# An antibody against a DUF3343 domain: recognizing a strand, a helix and their loops

The site on this DUF3343 domain-containing protein, from the Cyanobacteriota/Melainabacteria group, poses a mixed chemical problem. A β-strand offers backbone groups alongside greasy side chains, a helix adds both polar and nonpolar surface, and nearby loops carry acids. An antibody must cover the nonpolar parts while replacing the hydrogen bonds that the polar parts make with water. All structures and outcomes described here are computed predictions, and none has been measured.

Target sequence: MFNNFRNNEGPQRMRIIITFETTHKVLAAEKALKSAKEKNFRFRPTPTPPGLTDSVCGMALEILNKEQKQLIVDFLTSQQIAPQGVFEVER

Starting antibody Fv: VH: EVQLVQSGPEVKKPGASIKVSCRASGYNIKYSEITWVRQAPGQGLEWMGWINMSSGKTNSAQKFQGRVTMTTDTSTSTAYMEVRSLRSDDTAVYYCARKLIKDIENPGLDYWGQGTLVTVSS VL: DIVMTQSPLSLPVTLGQPASISCRSSRGLVNSHGFISLNWFQQRPGQSPRRLIHNASTRESGVPDRFSGSGSRTDFTLKISRVEAEDVGVYYCMQAVEDPFTFGQGTKVEIK

Predicted starting complex, target first:
Amino acid sequence: MFNNFRNNEGPQRMRIIITFETTHKVLAAEKALKSAKEKNFRFRPTPTPPGLTDSVCGMALEILNKEQKQLIVDFLTSQQIAPQGVFEVER
Amino acid sequence: EVQLVQSGPEVKKPGASIKVSCRASGYNIKYSEITWVRQAPGQGLEWMGWINMSSGKTNSAQKFQGRVTMTTDTSTSTAYMEVRSLRSDDTAVYYCARKLIKDIENPGLDYWGQGTLVTVSS
Amino acid sequence: DIVMTQSPLSLPVTLGQPASISCRSSRGLVNSHGFISLNWFQQRPGQSPRRLIHNASTRESGVPDRFSGSGSRTDFTLKISRVEAEDVGVYYCMQAVEDPFTFGQGTKVEIK
């Protein structure tokens, strides 16, 4: 086990959710990701699932291609739109 | 506002036990693991272990296995850590800290309690 | 266990001047999801630790932008661009890749 916080929950489908402190940051992140067309980021806006964080922001982004997790987070950080957190939740 | 509030300071004799409480507010404690970290006077931070507040599963550092028990009471949003067979070198400030279970960045320990000073002296 | 080594252990600094703290890990800190599980904490005198940075470079909410983290794999740095009086305290790096979480020894930042 490399990480006591990673939870392998078997064959269940998992969603990757990026949260932000404010709705403004969500919208900025969405715009930045769409503008980088050559990177083909696969994501969608989504209501923030319950139980992830203490954030009051009701909007989040879902990463639809799990192989892009780090690439998306690194890109957003380079754009000064760093996520609040990155979560794995059941569908 | 997330808060972790710990029980007050205690003085114990060698051989006694101590049970420190950590009450969470501002979020559902079942979304987290509560990690216990101690700091001897003038020393650095030492990880002791964690308890998953949803499952009750624990893991503790090898040096504490056998004399540390971590428990939970989700109805009161409280985690507990008990150290038995206290020695003078167990004198330290004991902290609880939060880790959100589903956070895959695995940043660890985003909120900390105020600390509980436990003094073990004869 | 992953060993975390900080330098310097004591860092006197003049107000308004930069400070730089090094943290080196005995193994790479990239987790199974591709994130760097390296954290920085500040402990002011008489207070609990406060997380400043996670994922090596991501600043926590409410942390002034004079704090920045950088580094990769095993070599990490915390910088304070202009030290203020309120920055006095001990700074710790911590890895959260695997149990037990391990801390650096701490770097005591003082004005002078």

HC and LC denote the antibody's heavy and light chains, each numbered sequentially. Every round is compared with the baseline, the best design up to that point.

## The base of HC CDR3 and its surroundings

Round 1 combines HC K99F + LC S61A. HC Lys99, in CDR3, has no steady target contact, while LC Ser61, in CDR2, hydrogen-bonds to target Glu21. Predicted affinity is far lower, and the complex cannot be modelled with confidence. The pair removes a charge and a hydroxyl at once, so neither mutation can be blamed alone.

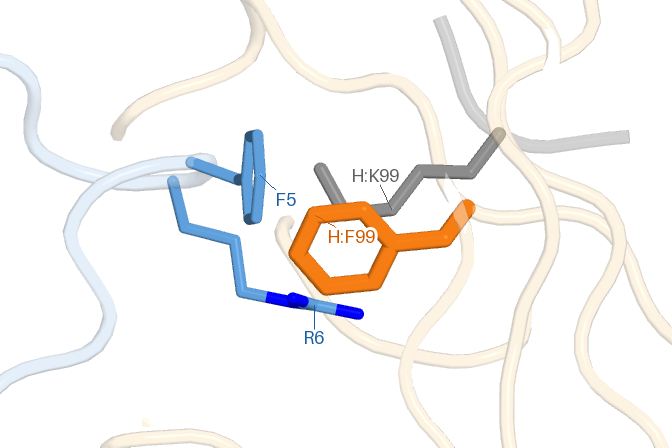
HC K99F near target Phe5 and Arg6, with the old side chain in gray, the new one in orange and target residues in blue. The close-ups each come from a single predicted structure, whose polar contacts are dashed; the text goes by what most predictions agree on, which may be fewer bonds.

Round 2 tests HC W50L + HC K99I. Neither Trp50, in CDR2, nor Lys99 touches the target consistently. The variant comes out behind in the prediction, with an uncertain binding mode. Lost contacts cannot explain this. Both rounds replace Lys99 with a nonpolar residue, so it may help shape CDR3, although it is never changed alone.

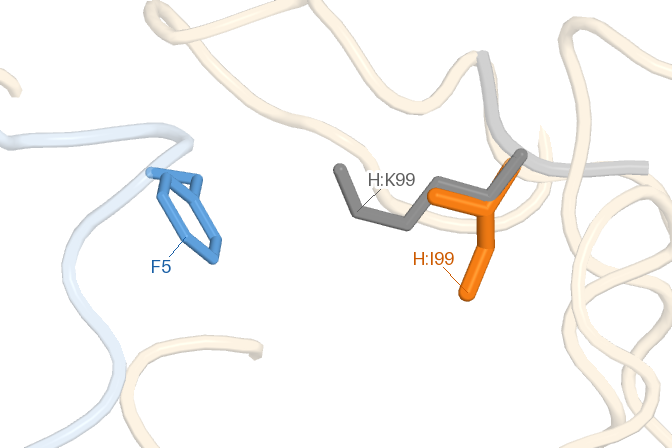
HC K99I with target Phe5.

## The HC CDR3 loop and LC CDR2

Round 3 makes HC I104W. Ile104 packs against target Ile16, Val86 and Glu88, and its backbone hydrogen-bonds to that of Val86. The variant scores far below the baseline. No reliable structure emerges, but a plausible reading is that the broad indole ring cannot fit where isoleucine sits without disturbing the backbone pairing.

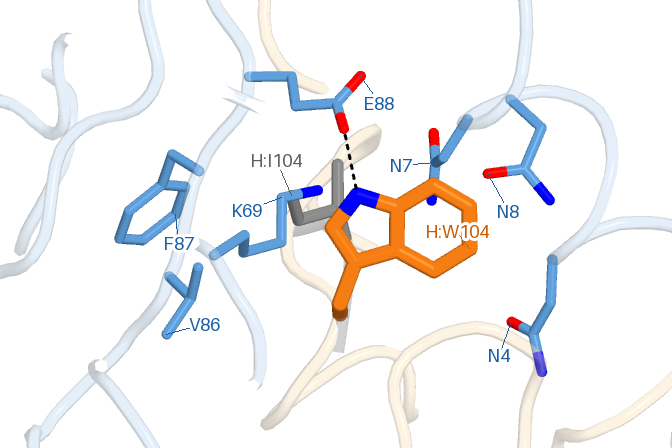
HC I104W among target residues including Lys69, Val86, Phe87 and Glu88.

In round 4, LC S61K replaces the serine that hydrogen-bonds to target Glu21. Predicted affinity is essentially unchanged, and the serine stays. The lysine rests against Glu21 without forming a salt bridge. The original hydrogen bond thus appears replaceable, perhaps because water competes well for this acid.

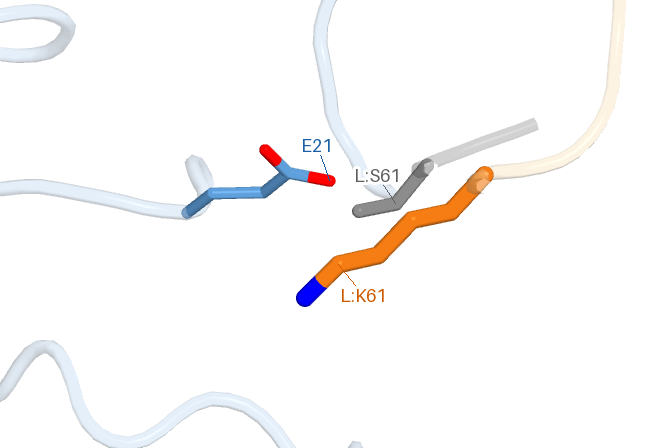
LC S61K beside target Glu21.

Round 5 introduces HC L100T, at a CDR3 leucine that lies against target Phe87. The design falls far behind in the prediction and has no well-defined placement on the target. Threonine is shorter and branches close to the backbone, so it probably cannot reach across the aromatic ring as leucine does.

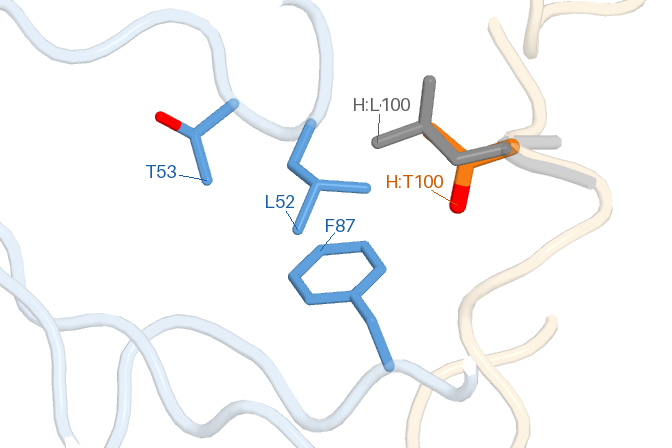
HC L100T with target Leu52, Thr53 and Phe87.

Round 6 turns to LC N55K, where the CDR2 asparagine only grazes Val73 on the target helix. Predicted affinity is much lower, and the modelled arrangement is unreliable. So faint a contact hardly accounts for the loss. A long, charged side chain may simply be hard to accommodate next to a nonpolar valine.

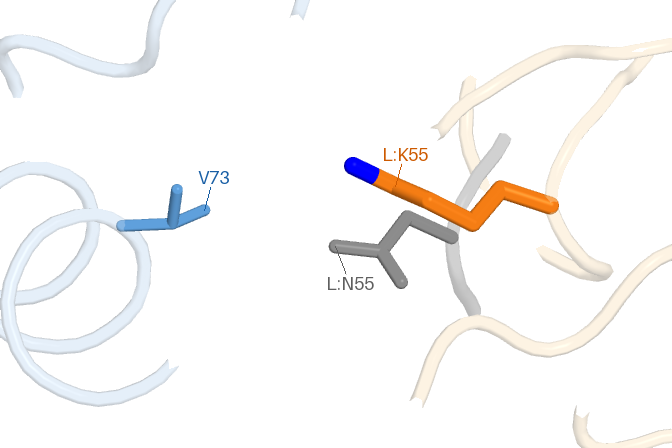
LC N55K near target Val73.

Round 7 tries HC I104S, again at the isoleucine that touches target Ile16, Val86 and Glu88. It scores far below the baseline, without a trustworthy model of the complex. Serine would leave much of that surface uncovered. Taken with the tryptophan result, this suggests that the position needs a nonpolar side chain of about isoleucine's size and shape.

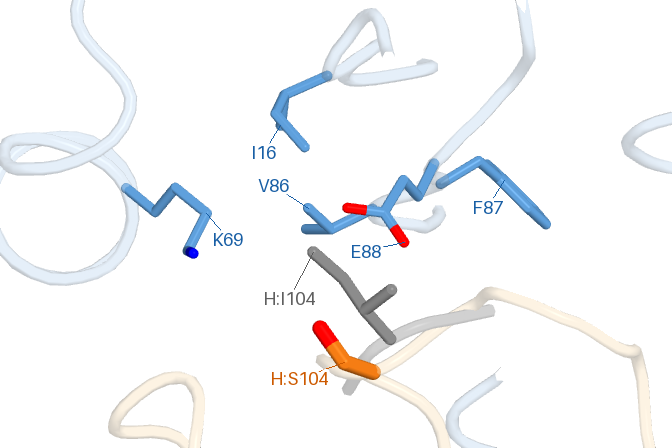
HC I104S, laid onto the earlier design's pose, with target Ile16, Lys69, Val86, Phe87 and Glu88.

## Around target Phe87 and the Gly51 loop

Round 8 makes HC L100H, replacing the leucine that contacts target Phe87. Predicted affinity is far higher, and this design becomes the baseline. His100 keeps the Phe87 contact and adds a hydrogen bond to the backbone of target Leu52. In HC CDR1, Asn28 now meets target Gly51 and Tyr31 meets Leu52. Meanwhile, HC Ile104 loses target Ile16, and HC Asp110 comes near the like charge of target Asp54.

Histidine probably succeeds by doing two jobs: its flat ring packs against the phenylalanine, and a ring nitrogen engages the adjacent loop. Threonine is also polar, but lacks that reach and surface.

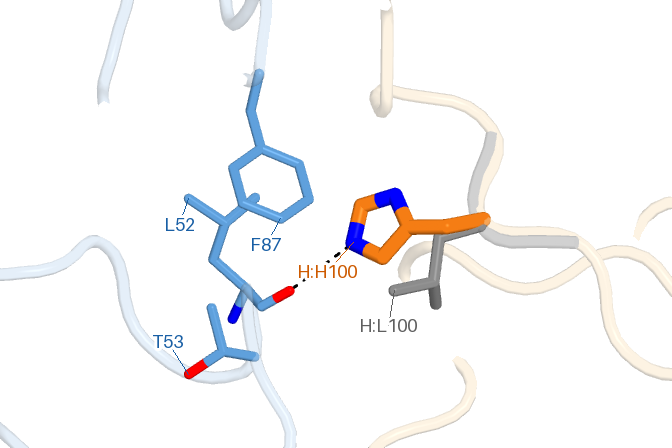
HC L100H with target Leu52, Thr53 and Phe87.

Round 9 pairs HC N28S + HC D103N. Asn28 touches target Gly51, and Asp103, in CDR3, lies against target Phe87. The pair comes out ahead in the prediction, and both mutations are carried forward. Each new residue keeps its predecessor's contact, and HC Asp110 is no longer close to target Asp54. A neutral amide may be easier than a carboxylate to bury beside an aromatic ring, but the round does not separate the two mutations.

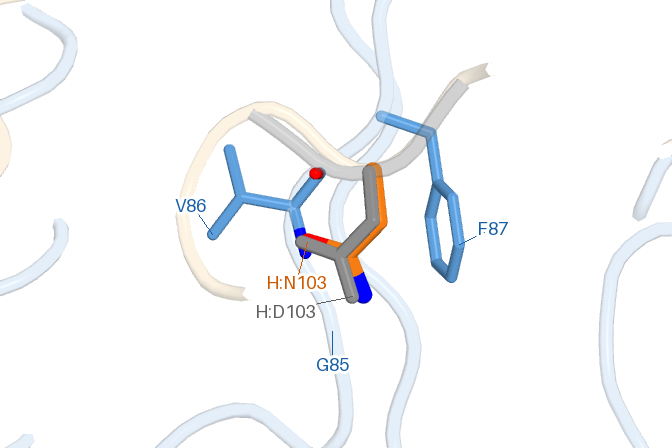
HC D103N with target Gly85, Val86 and Phe87.

## Between the target's helix and strand

Round 10 introduces HC E105Y, at a CDR3 glutamate that contacts target Val86. The variant scores above the baseline and replaces it. Tyr105 spans target Val73, Gly85 and Val86, linking helix to strand, and HC Asn106 gains a hydrogen bond to the backbone of target Gln84. LC Phe35 gives up its contact with Val86, and HC Asp110 again approaches target Asp54. An aromatic ring likely suits this nonpolar patch better than an acid does, especially as Gly85 has no side chain to obstruct it.

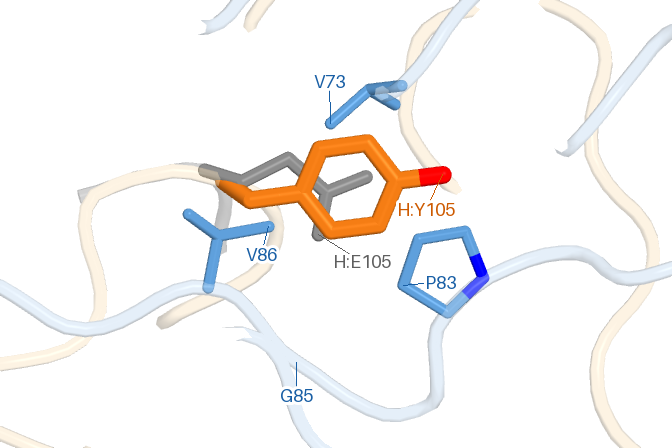
HC E105Y with target Val73, Pro83, Gly85 and Val86.

In round 11, LC T58L alters a CDR2 threonine that merely brushes target Thr77 and Ala82. The design comes out level in the prediction and is not kept. Leu58 packs against Ala82 and HC Tyr105 reaches target Pro83, but LC Phe35 loses target Lys69. These small shifts may cancel, or may matter little.

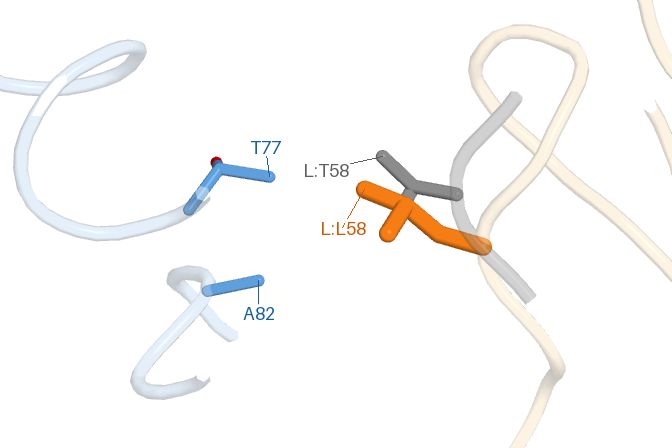
LC T58L with target Thr77 and Ala82.

Round 12 makes HC Y105G, removing the ring that covers target Val73, Gly85 and Val86. Predicted affinity is far lower. Gly105 forms a backbone hydrogen bond with Val86, and HC Ile104 picks up target Phe87 and Glu88. However, HC Asn106 loses its bond to target Gln84, and LC Gly34 its bond to target Gln70. The new contacts evidently do not replace the ring's packing, and glycine may also loosen the loop.

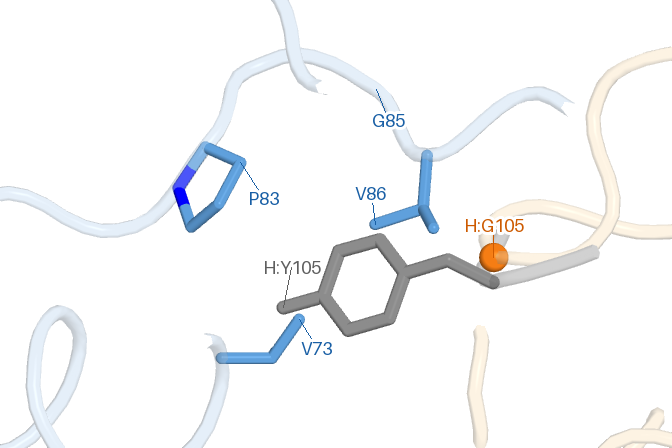
HC Y105G with target Val73, Pro83, Gly85 and Val86.

## Target Asp54 and the strand edge

Round 13 tests HC R98N, at the CDR3 arginine that forms a salt bridge with target Asp54. The variant scores about even with the baseline, which is retained. Asn98 has no steady target contact, but HC Tyr111 now hydrogen-bonds to Asp54 and HC Asp110 is no longer near that acid. LC Phe35 also loses target Lys69. A substitute partner and less repulsion may together make up for the salt bridge.

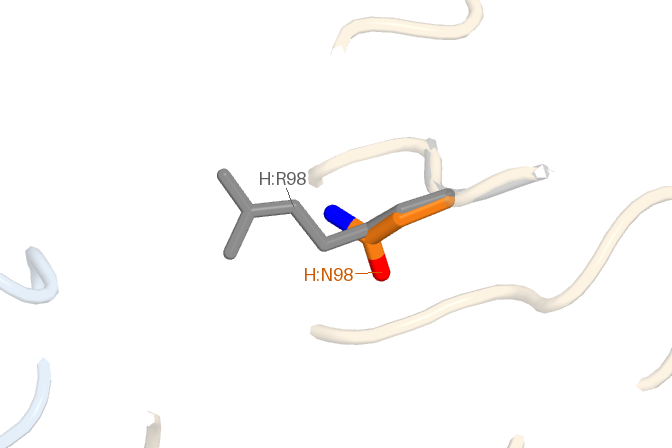
HC R98N, with the old binder laid onto the new pose and no target residue close enough to be drawn.

Round 14 tries HC Y105H, exchanging the tyrosine on target Val73, Gly85 and Val86 for a smaller ring. It comes out behind in the prediction. His105 keeps both valines but misses Gly85, while LC Phe35 regains Val86. Of the residues tried here, tyrosine covers the most of this patch, which probably explains why glutamate, glycine and histidine all trail it.

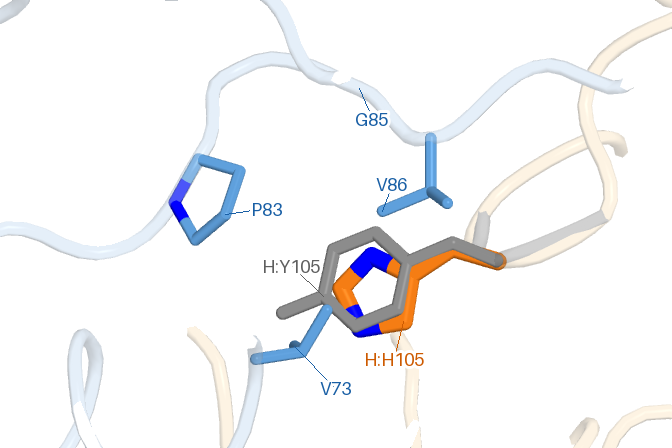
HC Y105H with target Val73, Pro83, Gly85 and Val86.

Round 15 makes HC K102G. In the baseline, this CDR3 lysine pairs its backbone with that of target Glu88 and packs against Val89. The variant scores far below the baseline. The backbone bond survives and LC His33 gains a hydrogen bond to target Lys69, but the Val89 contact is gone. The lysine's hydrocarbon stem likely supplies useful packing, and a flexible glycine may cost more to hold against the strand.

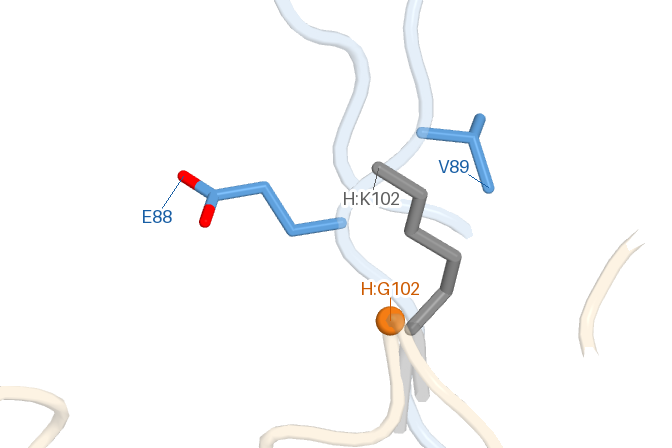
HC K102G with target Glu88 and Val89.

## The assembled interface

The best design is that of round 10, carrying HC N28S + HC L100H + HC D103N + HC E105Y on an unchanged LC. Its predicted affinity is far higher than that of the starting antibody, and its interface is modelled with confidence.

Final sequence: VH: EVQLVQSGPEVKKPGASIKVSCRASGYSIKYSEITWVRQAPGQGLEWMGWINMSSGKTNSAQKFQGRVTMTTDTSTSTAYMEVRSLRSDDTAVYYCARKHIKNIYNPGLDYWGQGTLVTVSS VL: DIVMTQSPLSLPVTLGQPASISCRSSRGLVNSHGFISLNWFQQRPGQSPRRLIHNASTRESGVPDRFSGSGSRTDFTLKISRVEAEDVGVYYCMQAVEDPFTFGQGTKVEIK

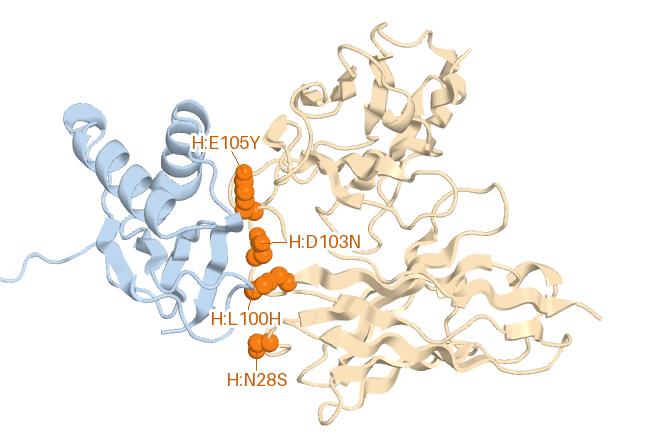
The whole final complex, with the target in pale blue, the antibody in pale orange and the side chains that differ from the start as orange spheres.

## What the target wants from a binder

The predictions favor an HC CDR3 that pairs its backbone with target Val86 and Glu88 and supports that pairing with well-fitted side chains. HC position 104 does best with the mid-sized, nonpolar isoleucine, and 105 with a tyrosine that spans target Val73, Gly85 and Val86. HC position 100 favors histidine, which touches target Phe87 while bonding to the Leu52 backbone, and 102 favors lysine, which reaches target Val89. HC Ser28 and Asn103 are supported only as a pair.

LC His33, Gly34 and Phe35 line the target helix but are untested. The polar contacts to target Glu21 and Asp54 appear replaceable, and a leucine against target Ala82 brings no predicted gain.

The predictions argue against glycine at HC 102 or 105, histidine at HC 105, tryptophan or serine at HC 104, threonine at HC 100 and lysine at LC 55. Nonpolar replacements for HC Lys99 also warrant caution, though the evidence comes only from paired mutations.